The target is Phage Tail Protein X from Negativicutes, possibly just one domain of it. The site considered here is made mostly of helices and loops, and the binder is an antibody Fv with two chains, VH and VL.

Target sequence: MVDTYTTRSGDTWDLIAYEQMGDCRYVDLLIDANRAHVHTGIFAAGTVLAIPPIPIDGRTKNLPPWRR

Starting design: VH: QVQLVQSGAEVKKPGSSVKVSCKASGGTFGNYTVSWVRQAPGQGLEYLGYILTFTGSIRYNQKFKGRVTITADKSTSTAYMELSSLRSEDTAVYYCAREVLFYETGKSDEYWGQGTMVTVSS VL: DVVMTQSPLSLPVTLGQPASISCRSSQSIKYSNGESGLYWFQQRPGQSPRRLIYKVSNRDSGVPDRFSGSGSGTDFTLKISRVEAEDVGVYYCMQGRGSPHTFGQGTKLEIK

A model of the two together, with the target as the first chain:
């Protein structure tokens, strides 16, 4: 099941990952699920983002260093 | 292991400001979250806000709208919380807390400062 | 704000006996992966709070295995399998899913 989140003014990718996914290390997963907004640094209110499920295997530790 | 040392107790008049520091020592400097929590005498815990130190992103509890400022200085491993327009109901012990994630294991640990008593009285 | 409600507020327990503390949230605190943003803290008399449990059931380092957490969604429980004298203090649940993060009102554990 894919949840959605509607942004608040001043949201950033890491705040959203921290609050909606429980951990800011999931920023890459969050961005990958919302590629239309990849260039947004600070959101205005009202953008709807998909909140992706977290992979069980913890693959964030296998990302290249520059993606961590 | 990691120790969080906060600045000393303060007595303040209504309408003034207080800035509490929280310095981390021991352990590895890295990506972490610093949270600020307060406890009025004989009362429970109340969240003020937090900073994600990697990016400097900050979330405030809107109850304190405009009165709380949270900052961090990575070079000194020190976080700060400033509360302005002080009122008597702001009398409390102010705590900092640091959450560290161990990405390889997925484990998390959290460390708390000793607390800073702020007394607001005329 | 998400309201966290603890019961009981006062918990007298005989040494060596189990203790159980309930925490309920006013709305679901699940993340997208099904985990819940529920945390347990202990505050011993005269001390700073200490986190015991993160994300429902995971113990912080140095927390004895007699402490365990369970639950999901809106209903959560902290259990102490055998209460020791050092367990005296106030226990708080907290949700980290909503903004702001909010604490329960606390449960005072006492040895009777």
């Amino acid at each position: 099941m894919v949840d959605t989140y509607t942004t608040r003014s001043g949201d950033t990718w890491d705040l959203i990952a921290y609050e909606q996914m429980g951990d800011c290390r999931y920023v890459d997963l969050l961005i990958d699920a919302n590629r239309a907004h990849v260039h947004t640094g600070i959101f205005a209110a009202g953008t709807v983002l998909a909140i992706p499920p977290i992979p069980i295997d913890g693959r964030t530790k296998n990302l290249p260093p520059w993606r961590r | 292991q990691v120790q969080l040392v906060q600045s000393g107790a303060e007595v303040k008049k209504p309408g003034s400001s207080v800035k509490v520091s929280c310095k981390a020592s021991g352990g590895t400097f890295g990506n972490y979250t610093v949270s600020w929590v307060r406890q009025a005498p004989g009362q429970g815990l109340e969240y003020l806000g937090y900073i994600l130190t990697f990016t400097g992103s900050i979330r405030y509890n809107q109850k304190f709208k405009g009165r709380v400022t949270i900052t961090a200085d990575k070079s000194t491993s020190t976080a700060y919380m400033e509360l302005s327009s002080l009122r008597s109901e702001d009398t409390a012990v102010y705590y900092c807390a640091r959450e560290v994630l161990f990405y390889e294991t997925g484990k998390s640990d959290e460390y708390w400062g000793q607390g800073t008593m702020v007394t607001v009285s005329s | 704000d998400v309201v966290m409600t603890q019961s009981p507020l006062s918990l007298p327990v005989t040494l060596g006996q189990p203790a159980s503390i309930s925490c309920r949230s006013s709305q679901s605190i699940k993340y997208s992966n099904g985990e819940s943003g529920l945390y347990w803290f202990q505050q011993r008399p005269g001390q700073s709070p200490r986190r015991l449990i993160y994300k429902v059931s995971n113990r912080d380092s140095g927390v004895p295995d007699r402490f365990s957490g369970s639950g999901s969604g809106t209903d959560f429980t902290l259990k102490i399998s055998r209460v020791e004298a050092e367990d005296v203090g106030v226990y708080y649940c907290m949700q980290g899913r909503g903004s702001p993060h909010t604490f329960g009102q606390g449960t005072k554990l006492e040895i009777k």

All structures and outcomes here are computed, so experiments might tell a different story. Numbering runs sequentially along each chain. Binder residues are marked VH or VL, and unmarked residues belong to the target.

What happens when the starting design takes N to D at position 31 of VH? Predicted binding is stronger, and the swap is kept. The starting design has no reliably modelled binding position, and the new VH D31, in CDR-H1, makes no lasting contact with the target, so contacts do not explain the gain.

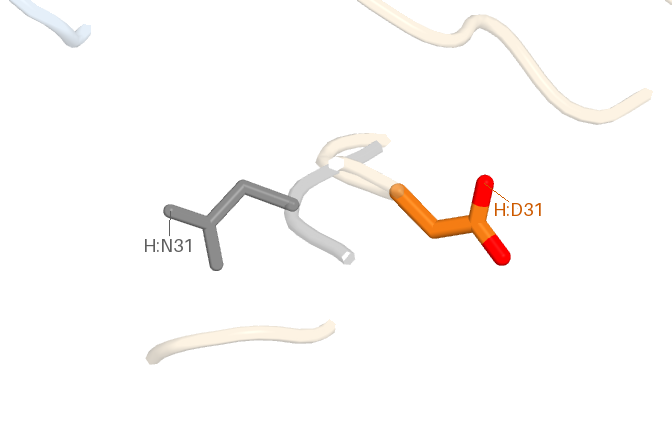
N to D at VH position 31, with the old side chain gray and the new one orange; target residues, blue in other close-ups, are too distant to appear. Here and below, any dashes link polar atoms that lie close in one sampled model; the text follows the consensus of the predictions, so the two can differ.

What follows from G to N at position 30 and F to Y at position 54, both in VH? The design ranks higher, and both swaps carry forward. Neither old residue holds a steady contact. Now VH Y54 rests against W66 and VH N30 grazes R67, while VL N33 gains packing with M21 and Y26. Aromatic packing on the tryptophan plausibly helps, though neither swap is tested alone.

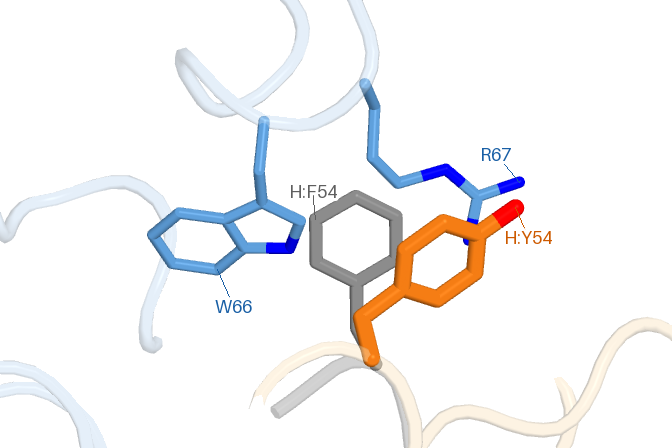
F to Y at VH position 54, with target W66 and R67.

How does R to W at position 97 of VL fare? Predicted affinity is far lower than for the best design so far, and the swap is dropped. The arginine in CDR-L3 lies against Q20 and hydrogen bonds to it. With tryptophan, the binder cannot be placed reliably, which suggests that a bulky, rigid ring suits this polar spot poorly.

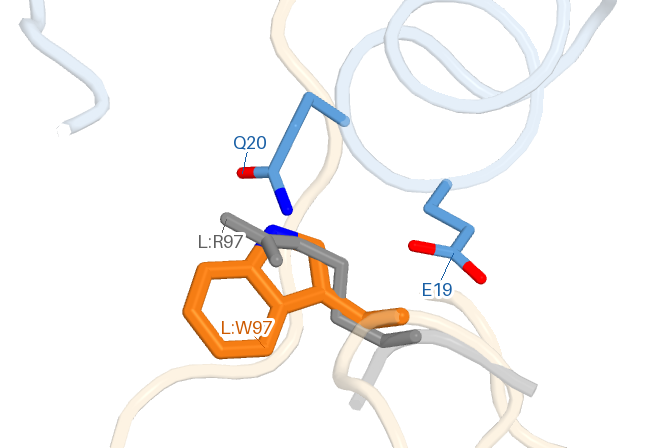
R to W at VL position 97, with target E19 and Q20.

What about L to F at position 52 and Y to E at position 54 of VH, with K to N at position 55 of VL? The modelled interface deteriorates, so none is kept. VH F52 retains the leucine's packing with D14, L15 and Y18 and adds C24, while VH E54 touches R67 as well as W66. However, VL N55 loses the lysine's hydrogen bond to the G22 backbone, VH T33 leaves Y18, and VH Y50 leaves E19. Those losses may outweigh the additions.

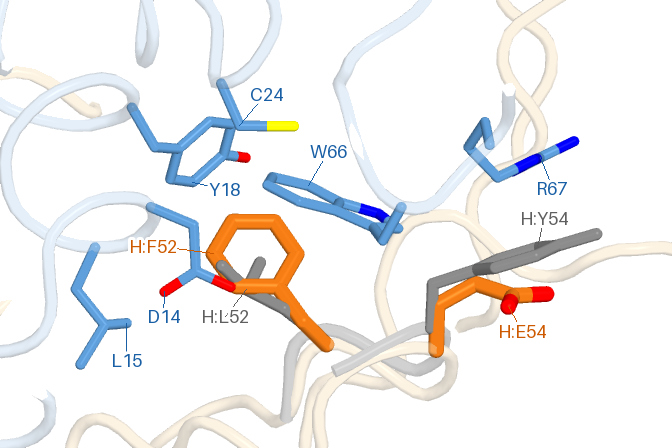
L to F at VH position 52 and Y to E at VH position 54, with target D14, L15, Y18, C24, W66 and R67.

What if VL takes Y to Q at position 31, S to L at position 32 and K to N at position 55? This step is predicted to weaken binding greatly and is discarded. Beforehand, VL Y31 lies across E19 to G22, VL S32 shares a backbone hydrogen bond with Q20, and VL K55 bonds to the G22 backbone. Afterward no dependable complex emerges, perhaps because these neighboring holds are disturbed together.

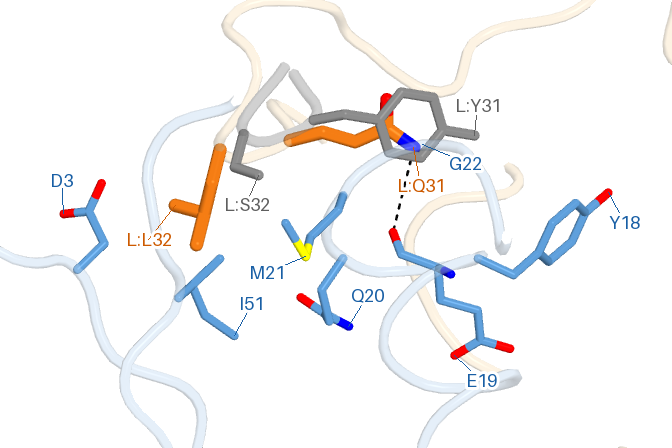
Y to Q at VL position 31 and S to L at VL position 32, with target Y18 through G22.

Where do E to R at position 99 of VH and Y to N at position 31 of VL lead? The design ranks far lower and is set aside. VH E99 only brushes Y18, whereas VL Y31 covers E19 to G22, and the variant has no trustworthy placement. Either the charge reversal or the loss of the broad ring could be responsible.

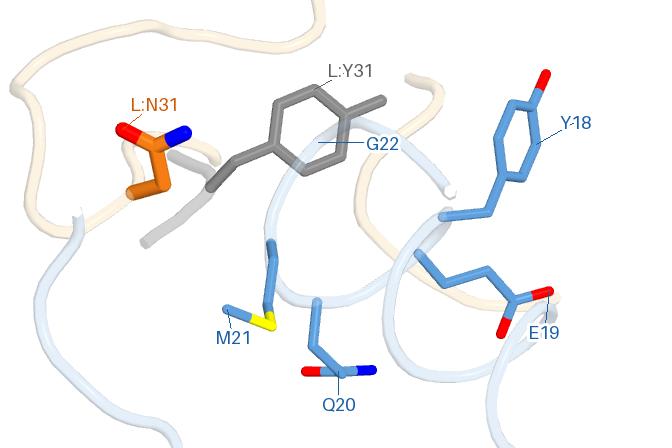
Y to N at VL position 31, overlaid on the earlier design's pose, with target Y18 through G22.

How does VH respond to T to V at position 33, Y to D at position 54 and S to L at position 57? Predicted binding is much weaker, and the old residues stay. VH T33 packs against Y18, VH Y54 against W66, and VH S57 against L15 while hydrogen bonding to D14. The variant's position is uncertain, but leucine has no hydroxyl to offer D14 and aspartate no ring for W66, and either may matter.

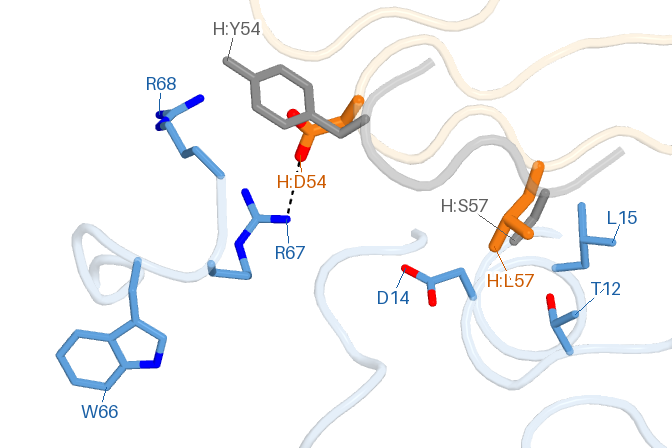
S to L at VH position 57 and Y to D at VH position 54, with target T12, D14, L15 and W66 through R68.

What comes of R to K at position 97 and S to G at position 99 of VL? Predicted affinity is higher, making this the best design so far. The old residues hydrogen bond to Q20 and R8 respectively, and the new ones reach the same partners through their backbones. VL S32 gains a bond to the I54 backbone and VL H101 meets Y18, although VH Y50 and VH R59 lose some packing. The smaller side chains may let CDR-L3 settle differently.

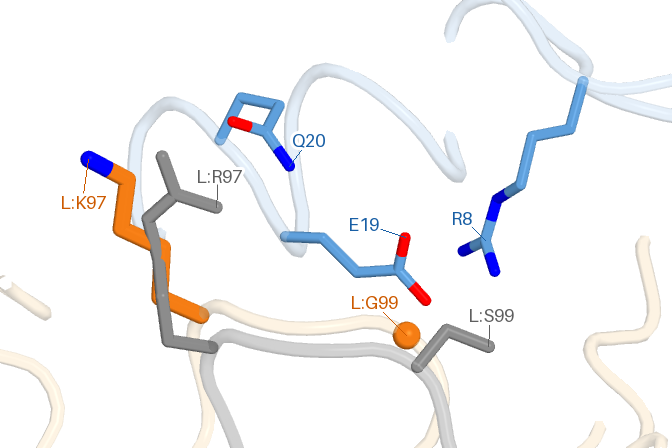
R to K at VL position 97 and S to G at VL position 99, with target R8, E19 and Q20.

What is the effect of L to W at position 101 and F to W at position 102 of VH? The modelled interface deteriorates sharply, and both are rejected. Like the residues they replace, VH W101 only grazes D23 and VH W102 finds no steady partner. Despite some gains elsewhere, VL S32 loses I54 and VL H101 loses Y18. The added bulk may shift the binder without supplying useful packing.

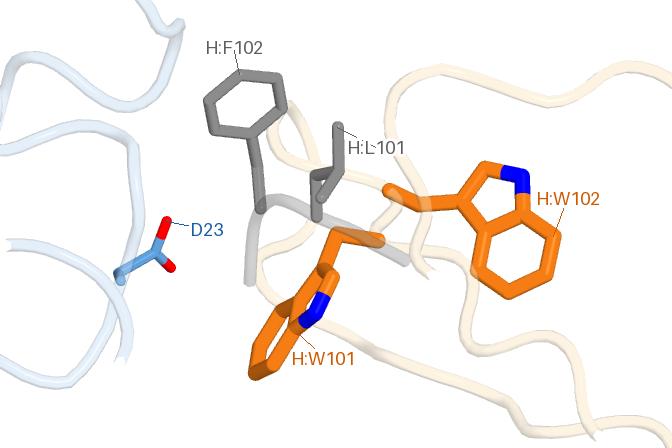
L to W at VH position 101 and F to W at VH position 102, with target D23 and the old binder overlaid on the new pose.

How do S to G at position 57 of VH and Y to W at position 31 of VL compare? The pair ranks lower and is not retained. VH S57 bonds to T12 and D14 and touches L15, whereas glycine offers only a backbone bond to D14. VL W31 still covers Q20 to G22 and bonds to the E19 backbone, but this position and VL S32 both lose I54. Either side could account for the decline.

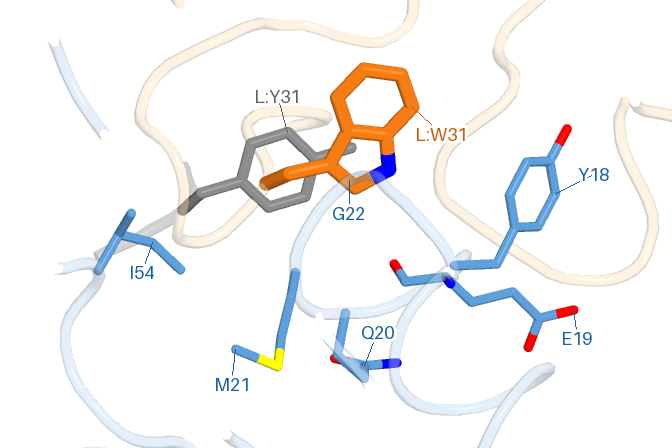
Y to W at VL position 31, with target Y18 through G22 and I54.

What happens with L to W at position 52 of VH and H to A at position 101 of VL? Predicted affinity is much lower, so neither stays. Both old residues press against Y18, with VH L52 also touching D14 and L15. The variant gives no convincing complex, possibly because tryptophan crowds the helix while alanine leaves a gap.

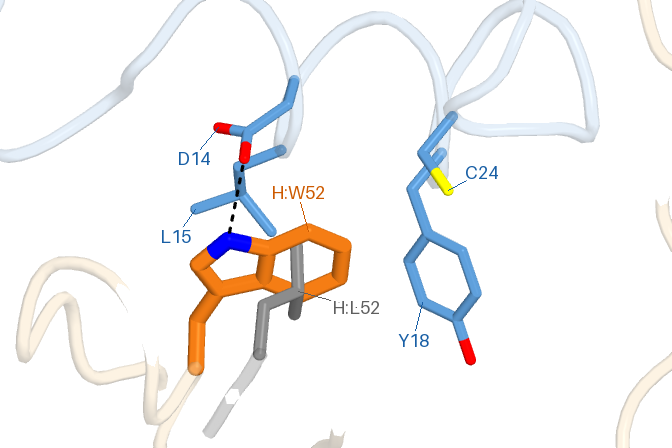
L to W at VH position 52, with target D14, L15, Y18 and C24.

And F to E at position 102 and E to D at position 104 of VH, with G to S at position 99 of VL? Together they are predicted to weaken binding and are dropped. Neither VH position has a stable contact before or after, and VL S99 keeps the backbone bond to R8. The cost may be indirect: some packing returns at L15 and E19, but VH S57 loses T12, VL S32 loses I54, and VL H101 loses Y18.

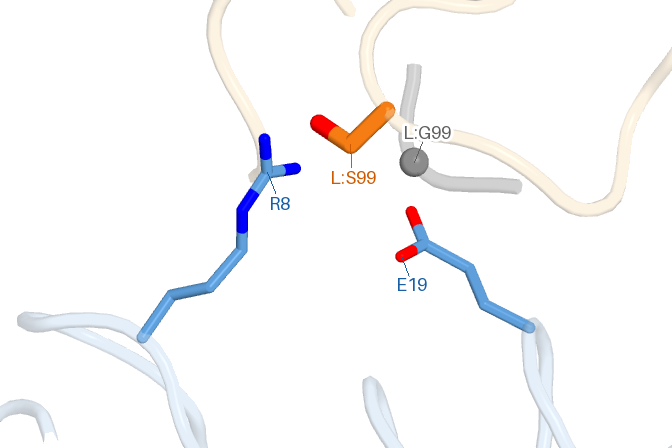
G to S at VL position 99, with target R8 and E19.

What results from T to P at position 53, V to P at position 100 and L to I at position 101, all in VH? The modelled interface improves, and all are kept. Where leucine only skims D23, VH I101 nestles against Y18, C24 and W66 and forms a backbone-to-backbone hydrogen bond with C24. VH P100 now brushes Y18, while VH position 53 still has no steady contact. VH N30 and VH D31 engage W66, and VH D31 forms a salt bridge with R67, although VH S57 loses its bond to D14. Proline restricts the backbone and may hold these loops in a favorable shape.

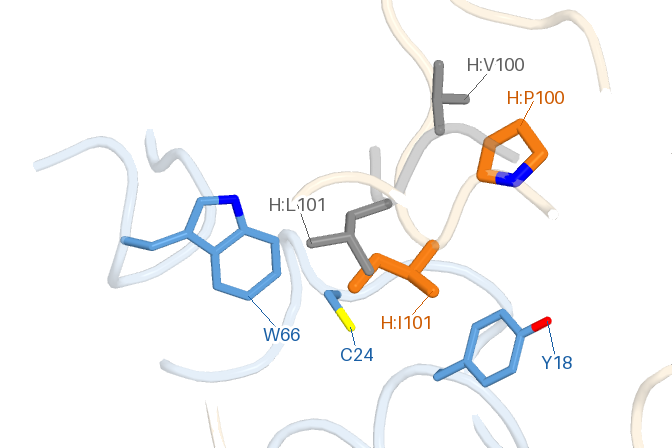
L to I at VH position 101 and V to P at VH position 100, with target Y18, C24 and W66.

How do D to Y at position 31 and F to Y at position 102 of VH fare? Predicted binding is far weaker, and both are discarded. VH Y31 merely leans on R67, giving up the salt bridge and the hydrogen bond to W66. VH F102 by now packs with C24, P64, W66 and R67; tyrosine trades C24 and W66 for R25 and L63 and bonds to R67. Contacts also shift elsewhere, but the loosened hold around W66 and R67 is a plausible cause.

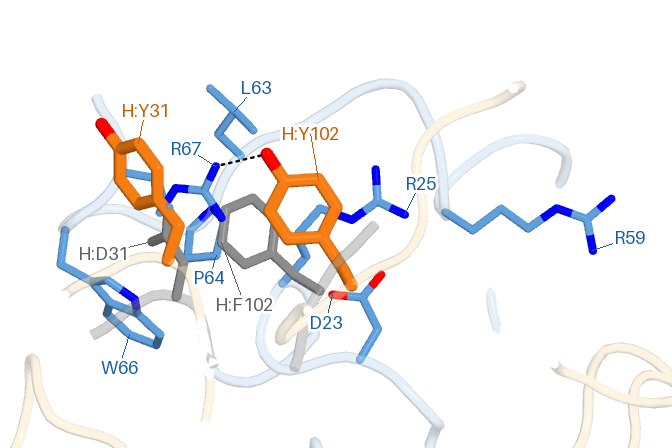
D to Y at VH position 31 and F to Y at VH position 102, with target residues including R25, L63, P64, W66 and R67.

What about I to Y at position 58 of VH and K to Y at position 97 of VL? The design ranks far lower and is not kept. VH I58 scarcely reaches L15, VL K97 bonds to Q20 through its backbone, and the variant cannot be positioned with confidence. This echoes the tryptophan at VL position 97, though the VH swap may contribute.

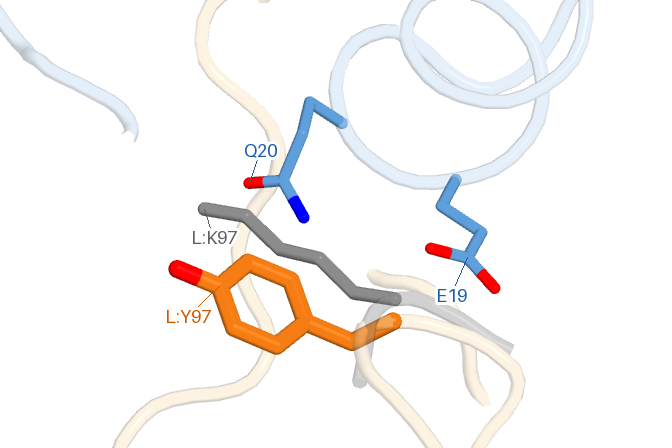
K to Y at VL position 97, overlaid on the earlier design's pose, with target E19 and Q20.

The overall best design carries VH N30, D31, P53, Y54, P100 and I101, with VL K97 and G99. It ranks far higher than the start, and its interface is predicted with moderate confidence.

Final design: VH: QVQLVQSGAEVKKPGSSVKVSCKASGGTFNDYTVSWVRQAPGQGLEYLGYILPYTGSIRYNQKFKGRVTITADKSTSTAYMELSSLRSEDTAVYYCAREPIFYETGKSDEYWGQGTMVTVSS VL: DVVMTQSPLSLPVTLGQPASISCRSSQSIKYSNGESGLYWFQQRPGQSPRRLIYKVSNRDSGVPDRFSGSGSGTDFTLKISRVEAEDVGVYYCMQGKGGPHTFGQGTKLEIK

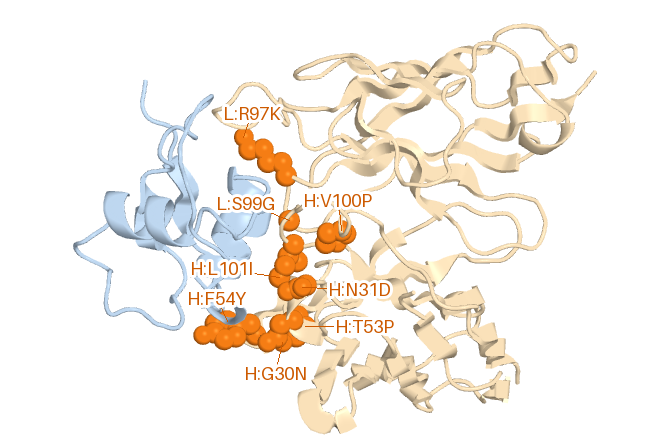
The whole final complex, with the target pale blue, the binder pale orange and side chains that differ from the start as orange spheres.

The predictions favor a binder that surrounds Y18, using medium-sized hydrophobic side chains at VH L52 and VH I101, supported by VH T33, VH Y50 and VL H101. Around W66 they favor the rings of VH Y54 and VH F102, with acidic VH D31 and VH E104 pairing with R67. Small hydroxyl side chains at VH T55 and VH S57 suit the T12 and D14 patch, and basic VH R59 complements D11 and E19. Along Q20 to G22, they favor the ring of VL Y31 and hydrogen bonds from VL K55 and the VL K97 backbone.

The clearest thing to avoid is tryptophan at VL position 97. Designs also rank lower when they enlarge VH L52, put tryptophans at VH positions 101 and 102, or replace VH D31, VH S57 or VL Y31, although those lessons come from combined swaps and are less certain.